# A minibinder for a Kurthia DUF402 protein

The target was a DUF402 domain-containing protein from Kurthia, and the sequence used may represent just one domain of it. The binder had 71 residues.

Target sequence: MKLPPGITGFFDGSASFQMVDSKKFRSICYEVSMHPAIKLLTIQEATYPVNYMCAKFVFYNEPIQVVMNAYYPLFTTTVIAEDGHFVFCDLPEEFCLFEQHYQCITVEDLERMIEEHYLEQLSEVEREQVAFWKPERLGEVIFNAWD

Starting binder: MSEYEREYRAMVAAIIGAVAKIIKPEYPEVGKRLMRRKGRLDSGLPLSREEIDEILEEVLEILREEGLIPQ

The site on the target combined a helical face (V125, E128, Q129, F132, W133) with loop residues (G9 to S14, F17, Y48, P49, D147). All structures and binding outcomes here were computed, and none was measured. Each round applied one or two substitutions to the baseline, meaning the best design so far. Residues below belong to the binder unless marked as the target's.

## The end of helix 2 and the adjoining loop

Round 1 combined D42K and L45I. D42, in helix 2, formed a backbone-to-backbone hydrogen bond with target F11 and touched target V125, close to the like charge of target E128. L45, in the loop, rested on target Y48. The variant was predicted to bind far more weakly than the baseline. It had no reliable placement on the target, so any benefit from reversing the charge near target E128 did not show.

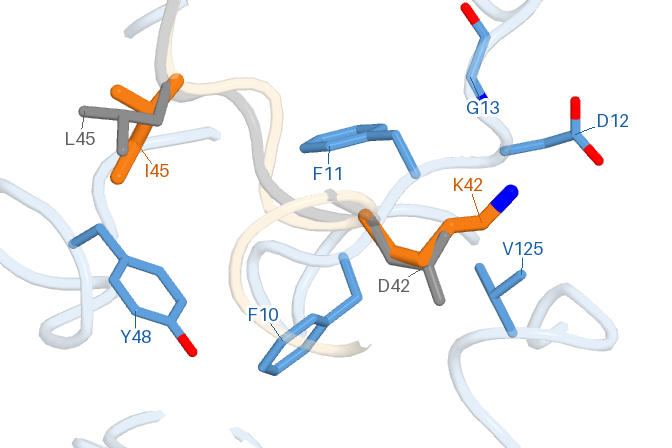
D42K and L45I overlaid on the earlier pose near target F11, Y48 and V125, with old side chains in gray, new ones in orange and target residues in blue. Throughout, dashed lines are the polar contacts of just the one model drawn; a bond that most other predictions lack is treated as absent in the text.

Round 2 paired R40A in helix 2 with S43T in the loop. Both original residues lay against target Y48, and R40 also hydrogen-bonded to it through the backbone. Computed against the baseline, the pair was negative for binding. A40 and T43 still touched target Y48, but the hydrogen bond and the L45 contact disappeared, while K24 gained a bond to the backbone of target F132. A shorter side chain at 40 may have supported the tyrosine less well.

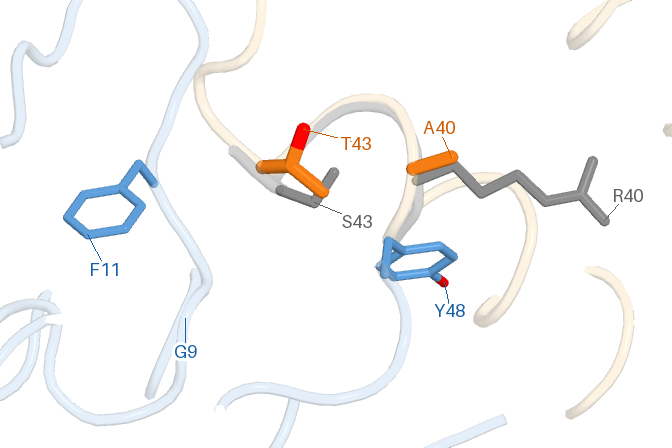
R40A and S43T beside target G9, F11 and Y48.

Round 3 tested L45M, at the loop leucine touching target Y48. Predicted binding was on par with the baseline, which stayed unchanged. Methionine kept the contact, suggesting that either hydrophobic side chain could serve.

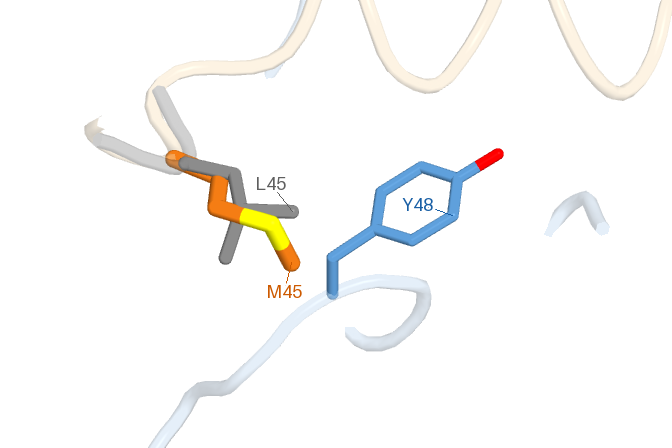
L45M beside target Y48.

Round 4 introduced S43P, replacing the serine against target Y48. This variant was expected to bind much more weakly than the baseline. No dependable pose emerged. Proline restricts the backbone and lacks an amide hydrogen, either of which could have disturbed the turn out of helix 2.

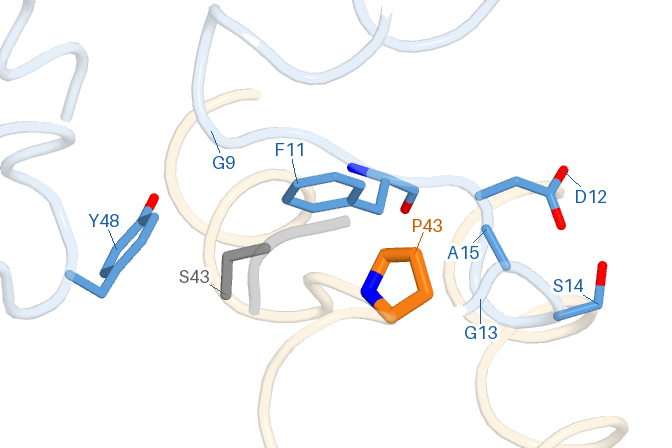
S43P overlaid on the earlier pose, near target G9, F11 to A15 and Y48.

Round 5 placed aromatics, R40F and D42W, at the two positions whose backbones bonded to target Y48 and F11. The computed effect on binding was strongly negative. The binder's position became uncertain, and the two substitutions could not be judged separately.

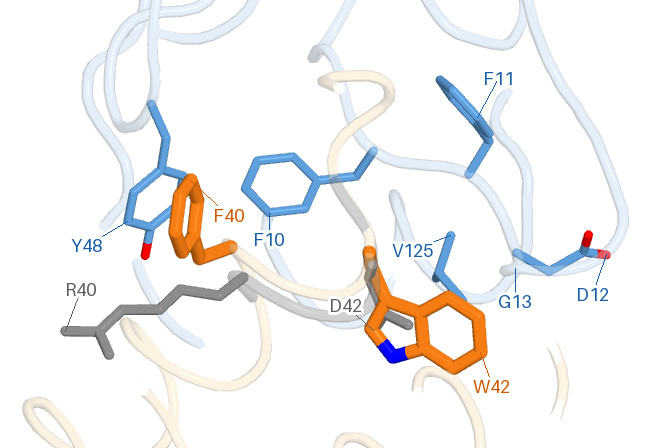
R40F and D42W near target F11, Y48 and V125.

Round 6 made D42Y alone, changing the aspartate beside target F11 and V125. Modelled binding was far worse than the baseline's. Again there was no trustworthy pose. A large ring may not have fitted where the two backbones met, which could also account for round 5.

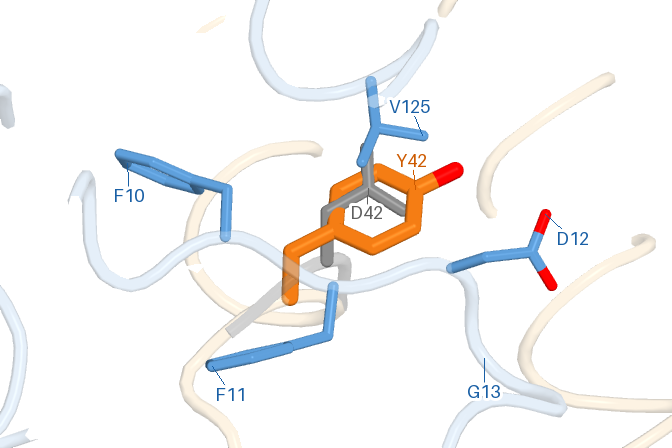
D42Y overlaid on the earlier pose, near target F10 to G13 and V125.

## Along helix 2 and into the loop

Round 7 combined G39A and L45E. G39, in helix 2, only grazed target F10, Y48 and Q129, while L45 leaned on target Y48. The variant was predicted to show much weaker binding than the baseline. It could not be placed with confidence. An added methyl might have crowded a close approach, or glutamate might have spoiled a hydrophobic contact.

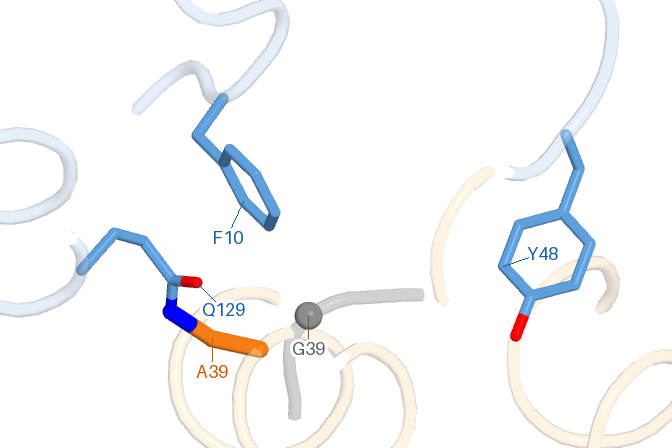
G39A among target F10, Y48 and Q129.

Round 8 tried S43V at the serine next to target Y48. Computed against the baseline, it was negative for binding. The pose was unreliable, leaving no contacts to interpret. Valine resembles threonine in shape, and the T43 variant of round 2 had stayed docked, so the hydroxyl may have mattered to the loop.

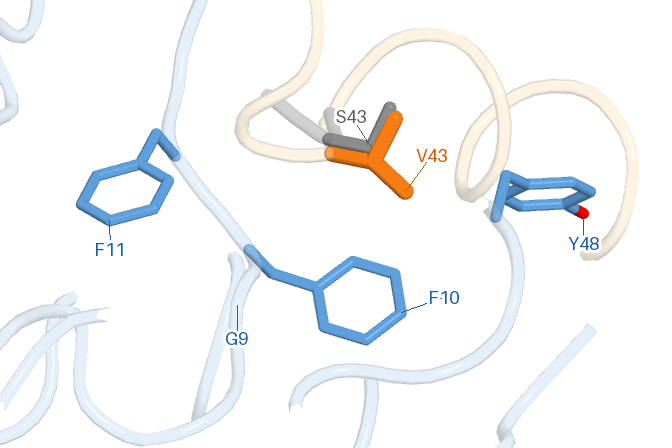
S43V near target G9, F10, F11 and Y48.

Round 9 repeated S43V, beside target Y48, together with K38R. K38, in helix 2, formed a salt bridge with target E128. Predicted binding was far worse than that of the baseline. No convincing pose was found. The drop exceeded that for S43V alone, hinting that arginine was a poor substitute despite its matching charge.

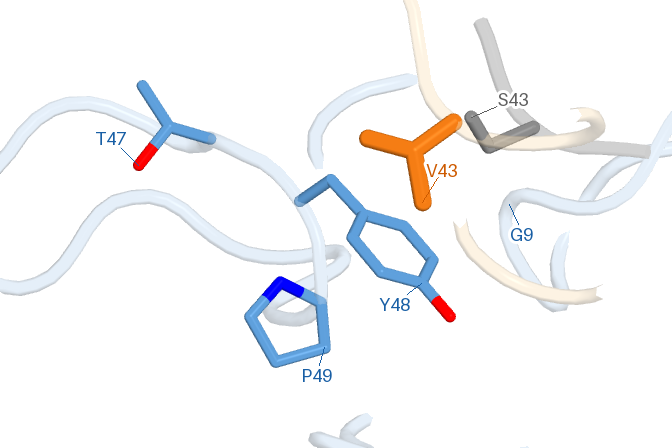
S43V from this pair, overlaid on the earlier pose near target G9, T47, Y48 and P49.

Round 10 added two acidic residues to helix 2, G31E and R40D. G31 had brushed target F132, and R40 had lain along target Y48. The variant was expected to bind far more weakly than the baseline. Its placement was uncertain. D40 might have been repelled by target D147, or E31 might have crowded target F132. The starting design remained the baseline.

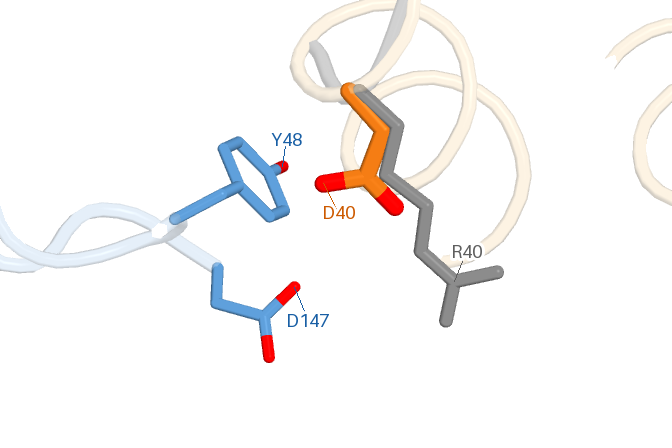
R40D overlaid on the earlier pose, near target Y48 and D147.

## Helix 1 and the helix 2 contacts

Round 11 changed helix 1 with R6Y and A10K. R6 sat against target G13, which A10 only skimmed. The computed outcome was positive for binding, and the variant became the baseline. Y6 hydrogen-bonded to the backbone of target D12 and covered target G13 and S14, whereas K10 scarcely reached target D12. Elsewhere, K24 gained a bond to the backbone of target F132, and L45 left target Y48. A flat ring plausibly suited the exposed backbone around a glycine, although neither substitution was tested alone.

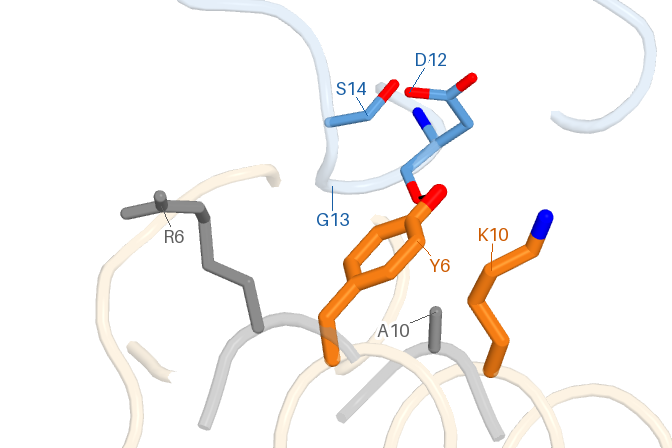
R6Y and A10K beside target D12, G13 and S14.

Round 12 combined K24L in helix 1 and K32L in helix 2. K24 touched target F132 and bonded to its backbone, and K32 lay against target F132 and W133. Modelled binding was worse than the baseline's. L24 made no lasting contact, and L32 kept only target F132. S43 and L45 gained contacts with target F10 and Y48, respectively, but the backbones of R36 and R40 lost their bonds to target Y48. Leucine probably lacked the reach of lysine, and its side chain could not donate a hydrogen bond.

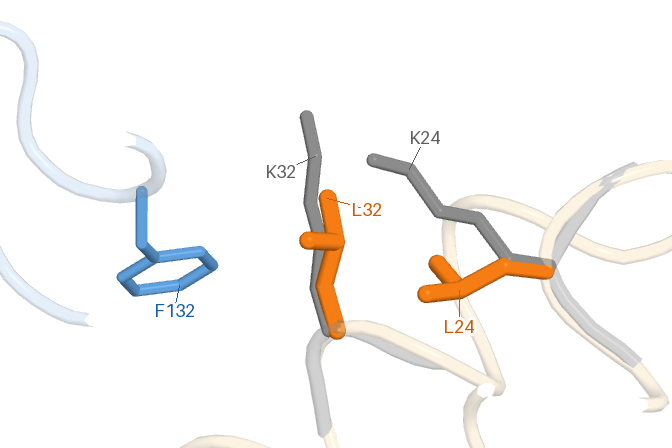
K24L and K32L near target F132, with the old binder overlaid on the new pose.

Round 13 tested S43T alone. In this baseline, the loop serine only lightly touched target G9, F11 and Y48. The variant was predicted to bind about as well as the baseline and was not kept. T43 settled against target Y48. Its neutrality suggested that R40A had caused the loss in round 2, though the background differed.

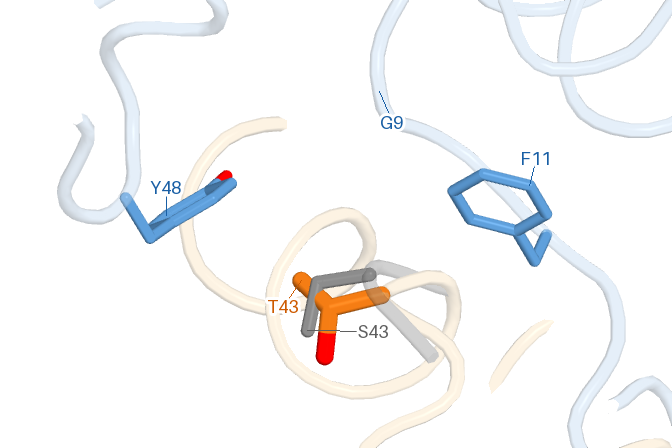
S43T beside target G9, F11 and Y48.

Round 14 introduced Y6E and K24E in helix 1. Y6 had bonded to target D12 and covered target G13 and S14, and K24 had bonded to target F132. Computed against the baseline, the pair was negative for binding. E6 only grazed target G13 to A15, and E24 had no stable contact. K32 lost target W133, and R36 and R40 lost their backbone bonds to target Y48. Glutamate likely failed because it offered neither a ring nor a donor for backbone carbonyls.

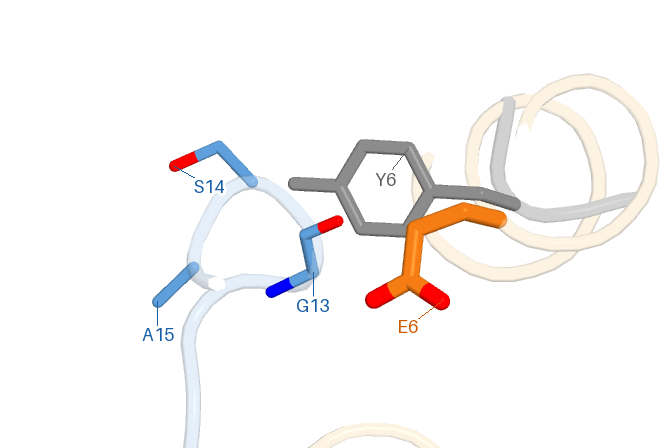
Y6E near target G13, S14 and A15, with the old binder overlaid on the new pose.

## Facing the target's helix

Round 15 paired M35A with K38R in helix 2. M35 nestled against target Q129, F132 and W133, and K38 formed the salt bridge with target E128. Predicted binding was far worse than that of the baseline. No reliable pose remained. Alanine may have left a gap against the aromatics, but K38R, already suspect from round 9, could also have contributed.

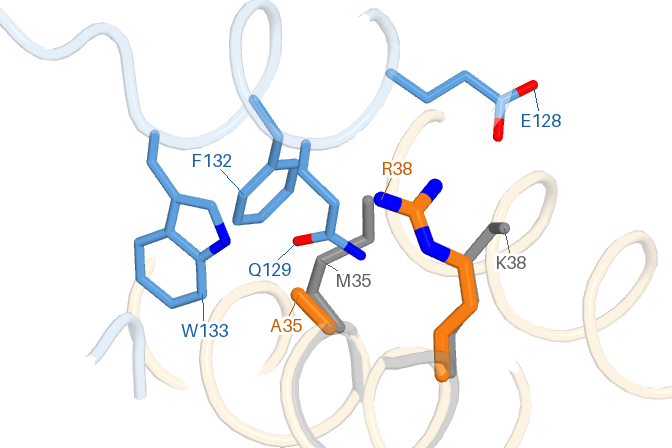
M35A and K38R overlaid on the earlier pose, near target E128, Q129, F132 and W133.

Round 16 combined A20L in helix 1 with D42V. A20 had marginal contact with target F132, while D42 bonded to the backbone of target F11 and touched target V125. The variant was expected to show weaker binding than the baseline. The binder docked differently, with L20 on target W133 and V42 on target P49 and A145. These hydrophobic contacts apparently did not compensate for the original arrangement.

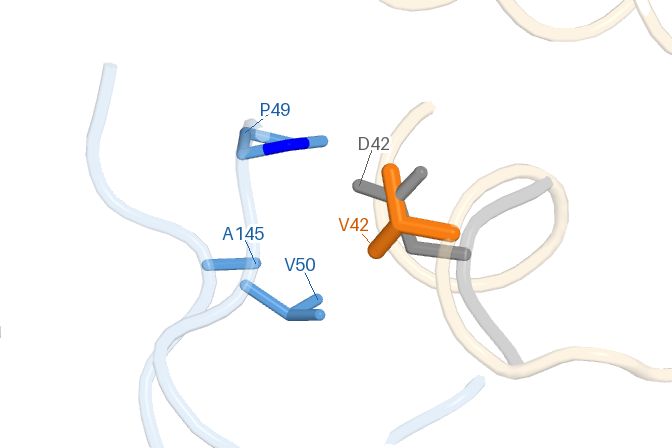
D42V near target P49, V50 and A145, with the old binder overlaid on the new pose.

Round 17 made M35F, at the methionine against target Q129, F132 and W133. The computed effect on binding was positive, and this became the baseline. F35 contacted target E128, Q129 and F132. R36 gained contact with target F132, S43 with target F10 and L45 with target Y48, while K24 lost target F132 and K32 lost target W133. A rigid ring probably filled the space beside target F132 better than flexible methionine.

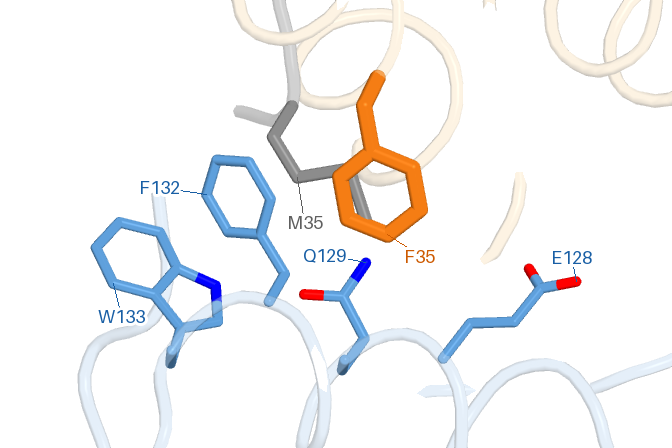
M35F beside target E128, Q129, F132 and W133.

## Around target Y48

Round 18 combined R40Y and S43T. R40 now touched target Y48 without a hydrogen bond, and S43 touched target F10 and Y48. Modelled binding was better than the baseline's, and both substitutions were kept. Y40 lay against target Y48 and restored the backbone bond, while T43 also touched that tyrosine. K21 gained a salt bridge with target E128, and K24 regained its hold on target F132. K32 and R36 lost contact with target F132, and R36 lost its bond to the backbone of target D147. Ring-on-ring contact at 40 was the likelier source of the gain, since S43T had been neutral on an earlier baseline, but R40Y was never isolated.

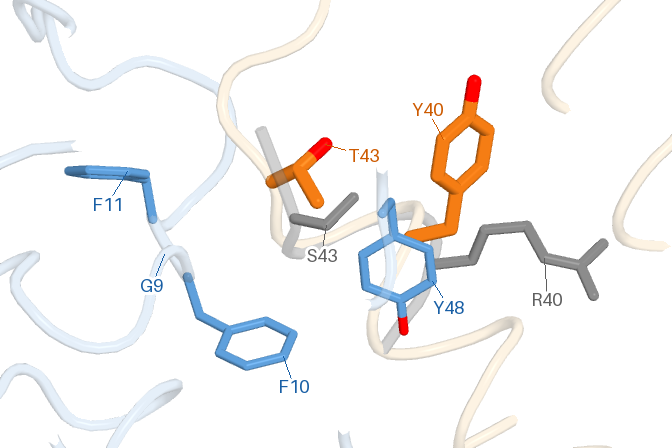
R40Y and S43T near target G9, F10, F11 and Y48.

## What the target favored

The round 18 design was the best overall. It carried R6Y, A10K, M35F, R40Y and S43T, had a confidently modelled interface, and was predicted to bind far better than the starting design.

Final binder: MSEYEYEYRKMVAAIIGAVAKIIKPEYPEVGKRLFRRKGYLDTGLPLSREEIDEILEEVLEILREEGLIPQ

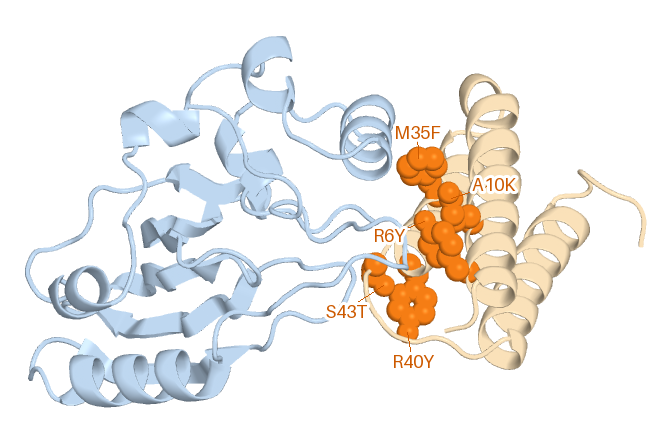
The final complex, with the target in pale blue, the binder in pale orange and the side chains that differ from the start as orange spheres.

The predictions favored aromatics at three positions: Y6 over the target's D12 to S14 loop, F35 against target F132 and W133, and Y40 on target Y48. Only F35 was shown to help by itself. Long, positively charged side chains surrounded them, with K21 and K38 pairing with target E128, R36 with target D147, K24 bonding to the backbone of target F132, and K32 resting on target W133.

Near the end of helix 2, the predictions favored keeping D42, whose backbone bonded to target F11, despite the nearby like charge. Every variant that replaced it fared worse. Position 43 suited a small hydroxyl-bearing residue, serine or threonine, and position 45 accepted leucine or methionine.

The clearest substitutions to avoid were tyrosine at 42 and proline or valine at 43. On the weaker evidence of pairs, the predictions also disfavored alanine at 35 or 40, arginine at 38, replacing K24, G31 or G39, and acidic residues at 6, 40 or 45.